# A nanobody against a cytochrome c5 family protein

Target, a cytochrome c5 family protein: MTRDAIEKRIEPLGQHYVAGENGDQQQAASGDPRSGQAVYDQFCAACHTSGVMGAPKLNNESDWEPRLAQGMETVLRHAVEGYNAMPPKGTCSDCSEDEIQAAIDYMIEDI

Starting nanobody, numbered sequentially along the chain: DVQLQASGGGSVQAGGSLRLSCVASQNIFGFAILGWYRQVPGSQRERVALILTLSIKYAGSVEGRFTISRDNAKNSIYLQMNNLKPEDSAVYYCRALASRSYWGQGTQVTVSS

This is the structural model for those sequences.
């Protein structure tokens, strides 16, 4: 598989990038990233609201302190790749890394 | 431990401007959250402005009038407050979340009509 073939495969943006920017008719997945709260409510709350399997709880300073001590880059990498009992991206296979970061920010913003 | 020193408060007339500063005792690069909060006596402390990893958030009552910023070289966080209103009168506190939350001592802002 050559580099050129991979780049030509990327053209799907052109195929479904029809009129959305010009007429406010955008595909939801490409137009507006989900908020951290929306990602949290749909994919993260099952484990992070009650702390299942050692998950740090929403807005709980003591749960988050050892994770934040490792640095935000490490926290994000663990969330994206999976870590201990946490599956990759919390099972949100179509979440971007920015969406995962926004969910992390949501979970810590009121600590 | 991180120590935060807030300053820049004072008295101004409605419509005026103030710039609050908050200096940290340590490097603020990599902190998860930097923010400003305010409190009126008898009320809970309320969020005014936050710098998060990917976004900046403002309380609806200050959006468009206040601007939070940071200067990593000076280990400082700022709040530029324009078009001040009497209801903006409060003690303003800076906050930094490293591995845990640290708070400044507060600076009084008083806006007269």
């Amino acid at each position: 598989m050559t580099r050129d073939a991979i780049e030509k495969r990327i053209e799907p943006l052109g195929q479904h990038y029809v009129a959305g920017e010009n007429g406010d008719q955008q595909q939801a997945a490409s137009g507006d990233p989900r908020s951290g709260q929306a990602v949290y409510d749909q994919f993260c709350a099952a484990c992070h609201t009650s702390g299942v399997m050692g998950a740090p709880k929403l807005n709980n300073e003591s749960d988050w302190e050892p994770r934040l001590a490792q640095g935000m880059e490490t926290v994000l990498r663990h969330a994206v790749e999976g870590y201990n009992a946490m599956p990759p991206k919390g099972t949100c296979s179509d979440c971007s890394e920015d969406e995962i970061q926004a969910a992390i920010d949501y979970m810590i913003e009121d600590i | 431990d991180v120590q935060l020193q807030a300053s820049g408060g004072g008295s101004v007339q409605a419509g005026g401007s103030l710039r609050l500063s908050c200096v940290a005792s340590q490097n603020i690069f990599g902190f998860a959250i930097l923010g400003w909060y305010r409190q009126v006596p008898g009320s809970q402390r309320e969020r005014v402005a936050l710098i998060l990893t990917l976004s900046i958030k403002y309380a609806g009552s200050v959006e468009g009038r206040f601007t939070i910023s940071r200067d990593n070289a000076k280990n400082s966080i700022y709040l530029q407050m324009n078009n001040l209103k009497p209801e903006d009168s409060a003690v303003y506190y800076c906050r930094a979340l490293a591995s845990r939350s640290y708070w400044g001592q507060g600076t009084q802002v008083t806006v007269s009509s």

All structures and outcomes described here were computed, and none was measured by experiment.

## CDR2 and the neighbouring loops

With L52I in the binder, binding was likely to be poorer than for the starting design. Leucine had rested against target D105, and isoleucine added target E109. However, binder R95 lost a hydrogen bond to the E109 backbone and binder L97 left target I108, so the branched side chain may have disturbed the wider fit.

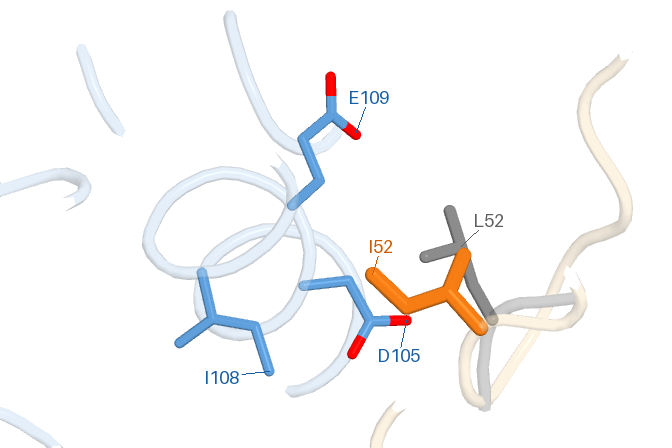
L52I beside target D105, I108 and E109, with the old side chain gray, the new one orange and target residues blue. In every panel, a dashed line is a polar contact in that particular model; the text counts only contacts that most of the models share.

The L54F variant was predicted to leave the binder less able to bind. Phenylalanine lay against target D98 and Q101 just as leucine had, and binder T53 gained a hydrogen bond to Q101. The contacts did not explain the decline, though a large ring may suit this polar patch poorly.

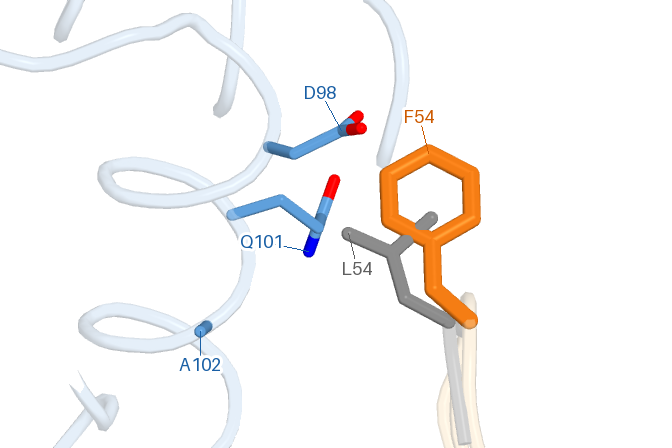
L54F with target D98, Q101 and A102.

The complex carrying T53L, A98Y and R100K was modelled as less tight than that of the working design, still the starting sequence. Binder residue 53 gave up target Q101 and its hydrogen bonds to target D105, meeting target M72 instead. Lysine lost arginine's salt bridge to target E65, and the tyrosine only grazed the surface. Either polar loss could have mattered.

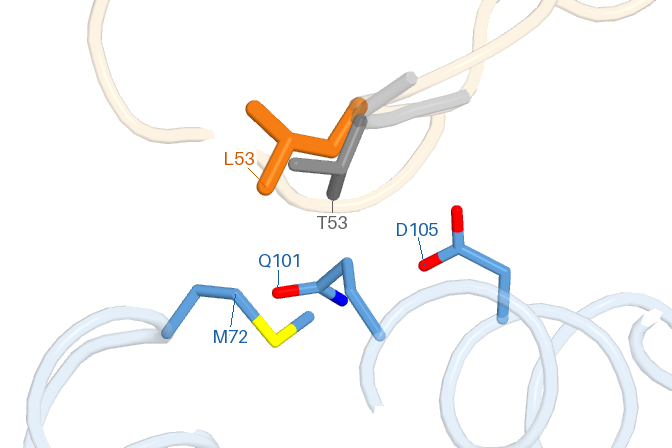
T53L with target M72, Q101 and D105.

Given L52V, L54N and S99K together, the model expected greatly diminished binding. The original residues had contacted target D105, D98, Q101, L68 and A69. The variant could not be placed reliably, leaving no new contacts to interpret.

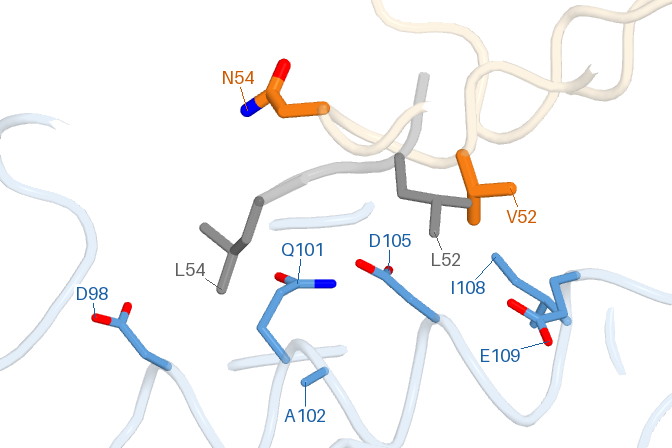
L52V and L54N with target D98, Q101, D105 and E109.

With A32E, I33Y and R95F, predicted binding was much poorer, again without a dependable pose. These substitutions put a charge near hydrophobic target L68, M72 and I108, enlarged a residue lying against target I108 and E109, and removed an arginine that bonded to the target backbone. Any of them could have been responsible.

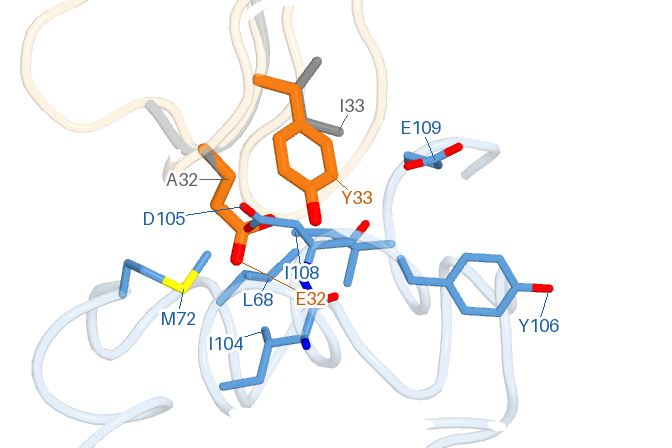
I33Y and A32E laid onto the earlier design's pose, with target L68, M72, I108 and E109.

The L54N variant was predicted to be about as able to bind as the working design, and was not kept. Asparagine stayed against target Q101 and formed a hydrogen bond to the backbone of target D98, while its own backbone bonded to target D105. Losses elsewhere, including a bond from binder T53 to D105, may have cancelled those gains.

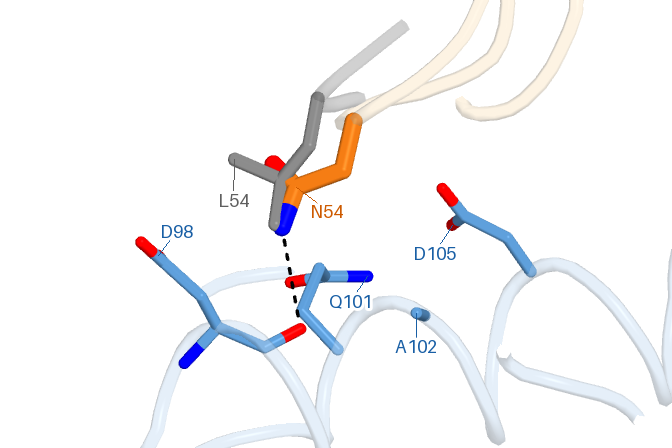
L54N with target D98, Q101, A102 and D105.

The L54V complex was modelled as far tighter, and this variant became the working design. Valine left target D98, settled against target Q101 and A102, and made a backbone hydrogen bond to target D105. The backbone of binder S55 also bonded to D105, and binder L50 and L52 reached target E109. The shorter hydrophobic side chain probably let the loop sit closer to the helix, outweighing contacts lost by binder T53, R95 and L97.

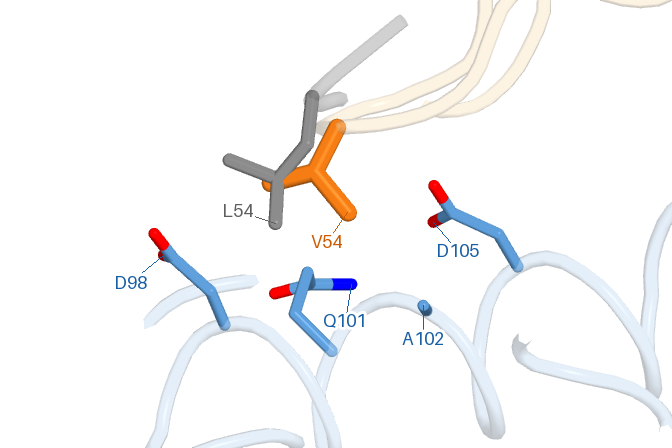
L54V with target D98, Q101, A102 and D105.

## Around the target's E61 and E109 helices

Given I33L, L97K and A98P, the model expected essentially unaltered binding, and the working design stood. Leucine kept target E109 but lost target I108, lysine formed a salt bridge with target E61, and proline, like alanine, only brushed target L68. The new salt bridge brought no net benefit in this combination.

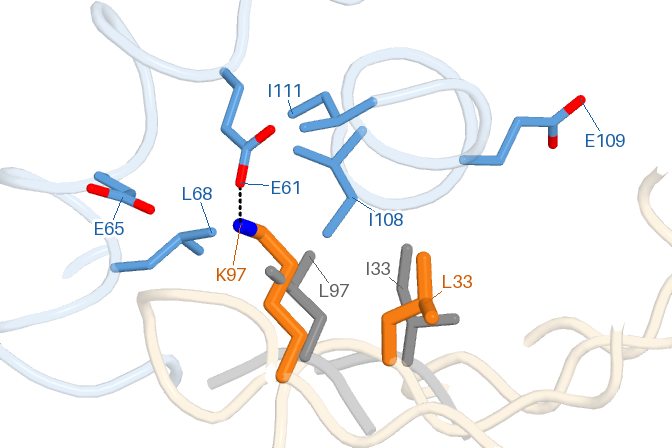
I33L and L97K with target E61, L68, I108 and E109.

With L50V, binding was likely to be comparable, and the substitution was not retained. Leucine had touched target E109, whereas valine found no lasting partner. That contact seemed dispensable, perhaps because binder K57 now leaned on E109 and binder L52 on target I108.

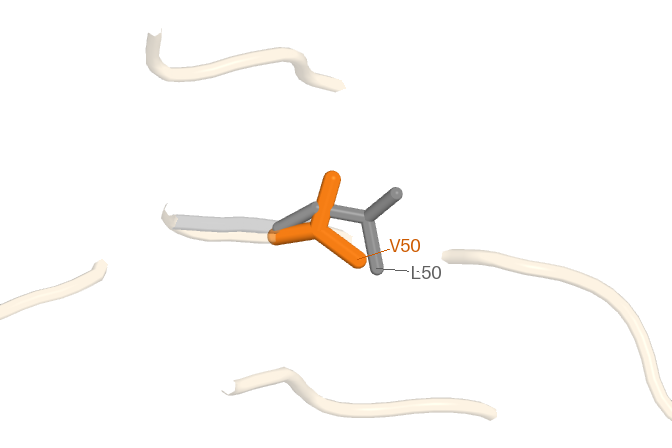
L50V, with the old binder laid onto the new pose and no target residue near enough to draw.

The L52T variant was predicted to be far less able to bind. Threonine kept target D105 but lost target E109, and binder S55 lost its packing and hydrogen bonds to D105, although binder T53 regained a bond there. Leucine's hydrophobic bulk may have helped position the rest of the loop.

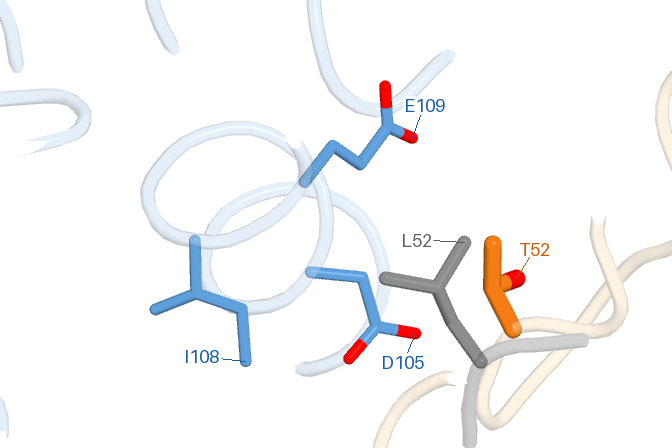
L52T with target D105, I108 and E109.

The I33K complex was computed to be about as tight as that of the working design, which stayed unchanged. Isoleucine's packing against target I108 and E109 gave way to hydrogen bonds with the backbone of target I108, E109 and I111. Lysine suits the exposed carbonyls at a helix end, but binder K57 lost its salt bridge to E109, possibly offsetting the gain.

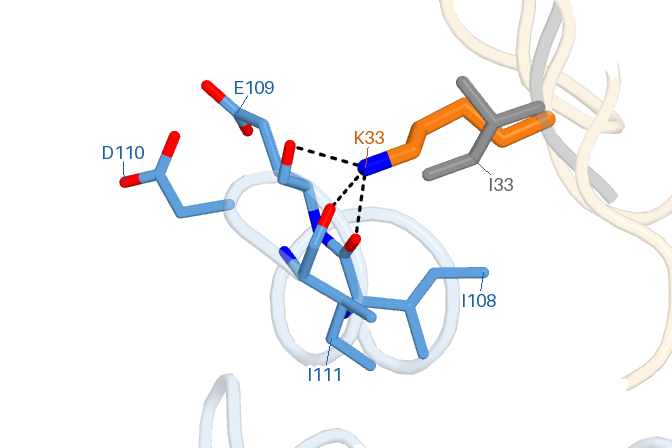
I33K with target I108, E109, D110 and I111.

Given R100I, the model expected much the same binding, so arginine stayed. It had only skimmed target E65 in the working design, while isoleucine packed against that residue. Neither contact appeared decisive.

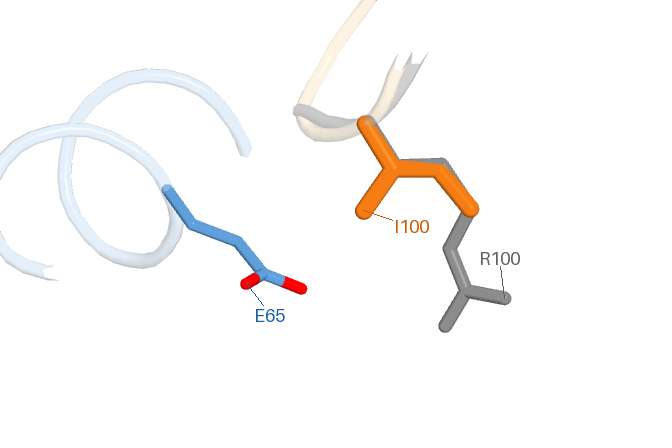
R100I beside target E65, with the old binder laid onto the new pose.

## From target D105 to the chain's end

With L52V, predicted binding was much poorer. Valine kept target D105 and E109 and even added target I108. Yet binder T53 traded its backbone bond to D105 for a side-chain bond, binder V54 left target A102, and binder S55 stopped packing against D105. As with threonine, the cost seemed to fall on the neighbouring residues.

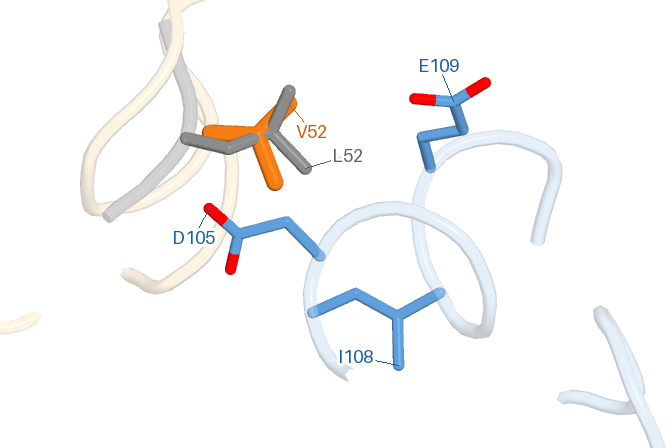
L52V with target D105, I108 and E109.

The R95Q variant was predicted to leave the binder far less able to bind. Arginine had hydrogen-bonded to the backbone of target I111, which the shorter, neutral glutamine scarcely reached. Binder L50 and L52 also lost target E109, and binder S55 lost its backbone bond to target D105, suggesting that arginine helped orient the whole binder.

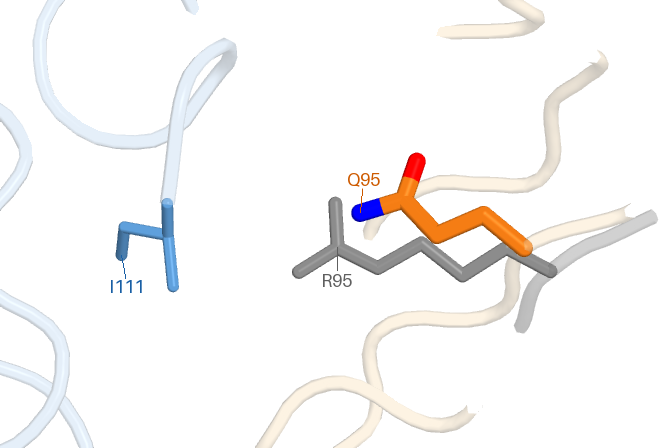
R95Q with target I111.

The L52D complex was modelled as far weaker than that of the working design, and no trustworthy pose emerged. Aspartate put a negative charge where leucine had lain against target D105 and E109, so repulsion and lost packing were both plausible causes.

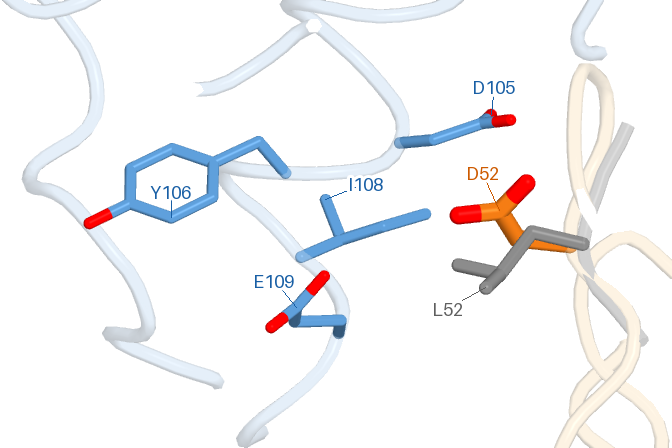
L52D laid onto the earlier design's pose, with target D105, Y106, I108 and E109.

Given I33L, S55T and A98P, the model expected improved binding, and all three entered the working design. Threonine preserved serine's packing and hydrogen bonds with target D105, leucine kept target E109 but not I108, and proline hardly met target L68. Binder A32, L52 and K57 gained packing against target L68, I108 and E109, respectively. I33L and A98P had been neutral alongside L97K, but S55T was never tested alone, so the credit could not be assigned.

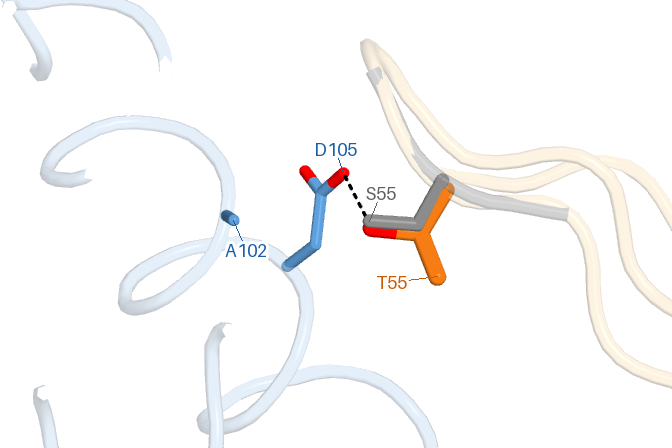
S55T with target A102 and D105.

With L33F, binding was likely to be comparable, and leucine was retained. Phenylalanine kept target E109 and added target I108 without evident benefit, consistent with a position that tolerated quite different side chains.

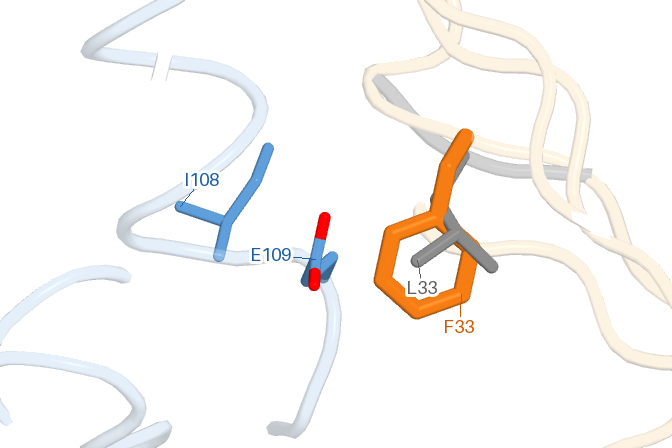
L33F with target I108 and E109.

## The whole interface

The best design carried I33L, L54V, S55T and A98P. It had a confidently modelled interface and was predicted to bind far better than the starting nanobody.

Final sequence: DVQLQASGGGSVQAGGSLRLSCVASQNIFGFALLGWYRQVPGSQRERVALILTVTIKYAGSVEGRFTISRDNAKNSIYLQMNNLKPEDSAVYYCRALPSRSYWGQGTQVTVSS

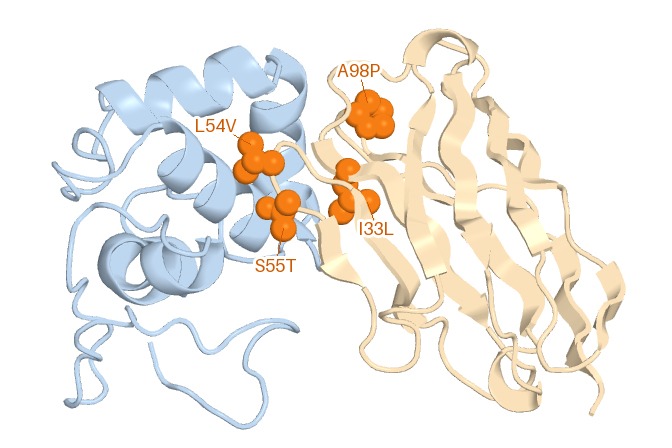
The final complex, with the target pale blue, the binder pale orange and side chains that differ from the start as orange spheres.

The predictions favored a CDR2 loop fitted closely to the target helix running through Q101, A102, D105 and E109. Binder position 52 needed leucine, since isoleucine, valine, threonine and aspartate all did worse. At binder position 54, compact hydrophobic valine did best, asparagine matched leucine, and phenylalanine fell short. On either side, the small hydroxyl-bearing binder residues T53 and T55 joined V54 in backbone hydrogen bonds to target D105.

Around the target's acidic end, the predictions favored long, positively charged side chains. Binder R95 held the backbone of target I111, while binder R47 and K57, neither of which was varied, formed salt bridges with target E109, and R47 with target D110 too. Binder positions 33, 50 and 100 accepted the single substitutions tried. The changes to avoid in the binder were a shorter, β-branched or acidic residue at 52, an aromatic ring at 54, and loss of the arginine at 95.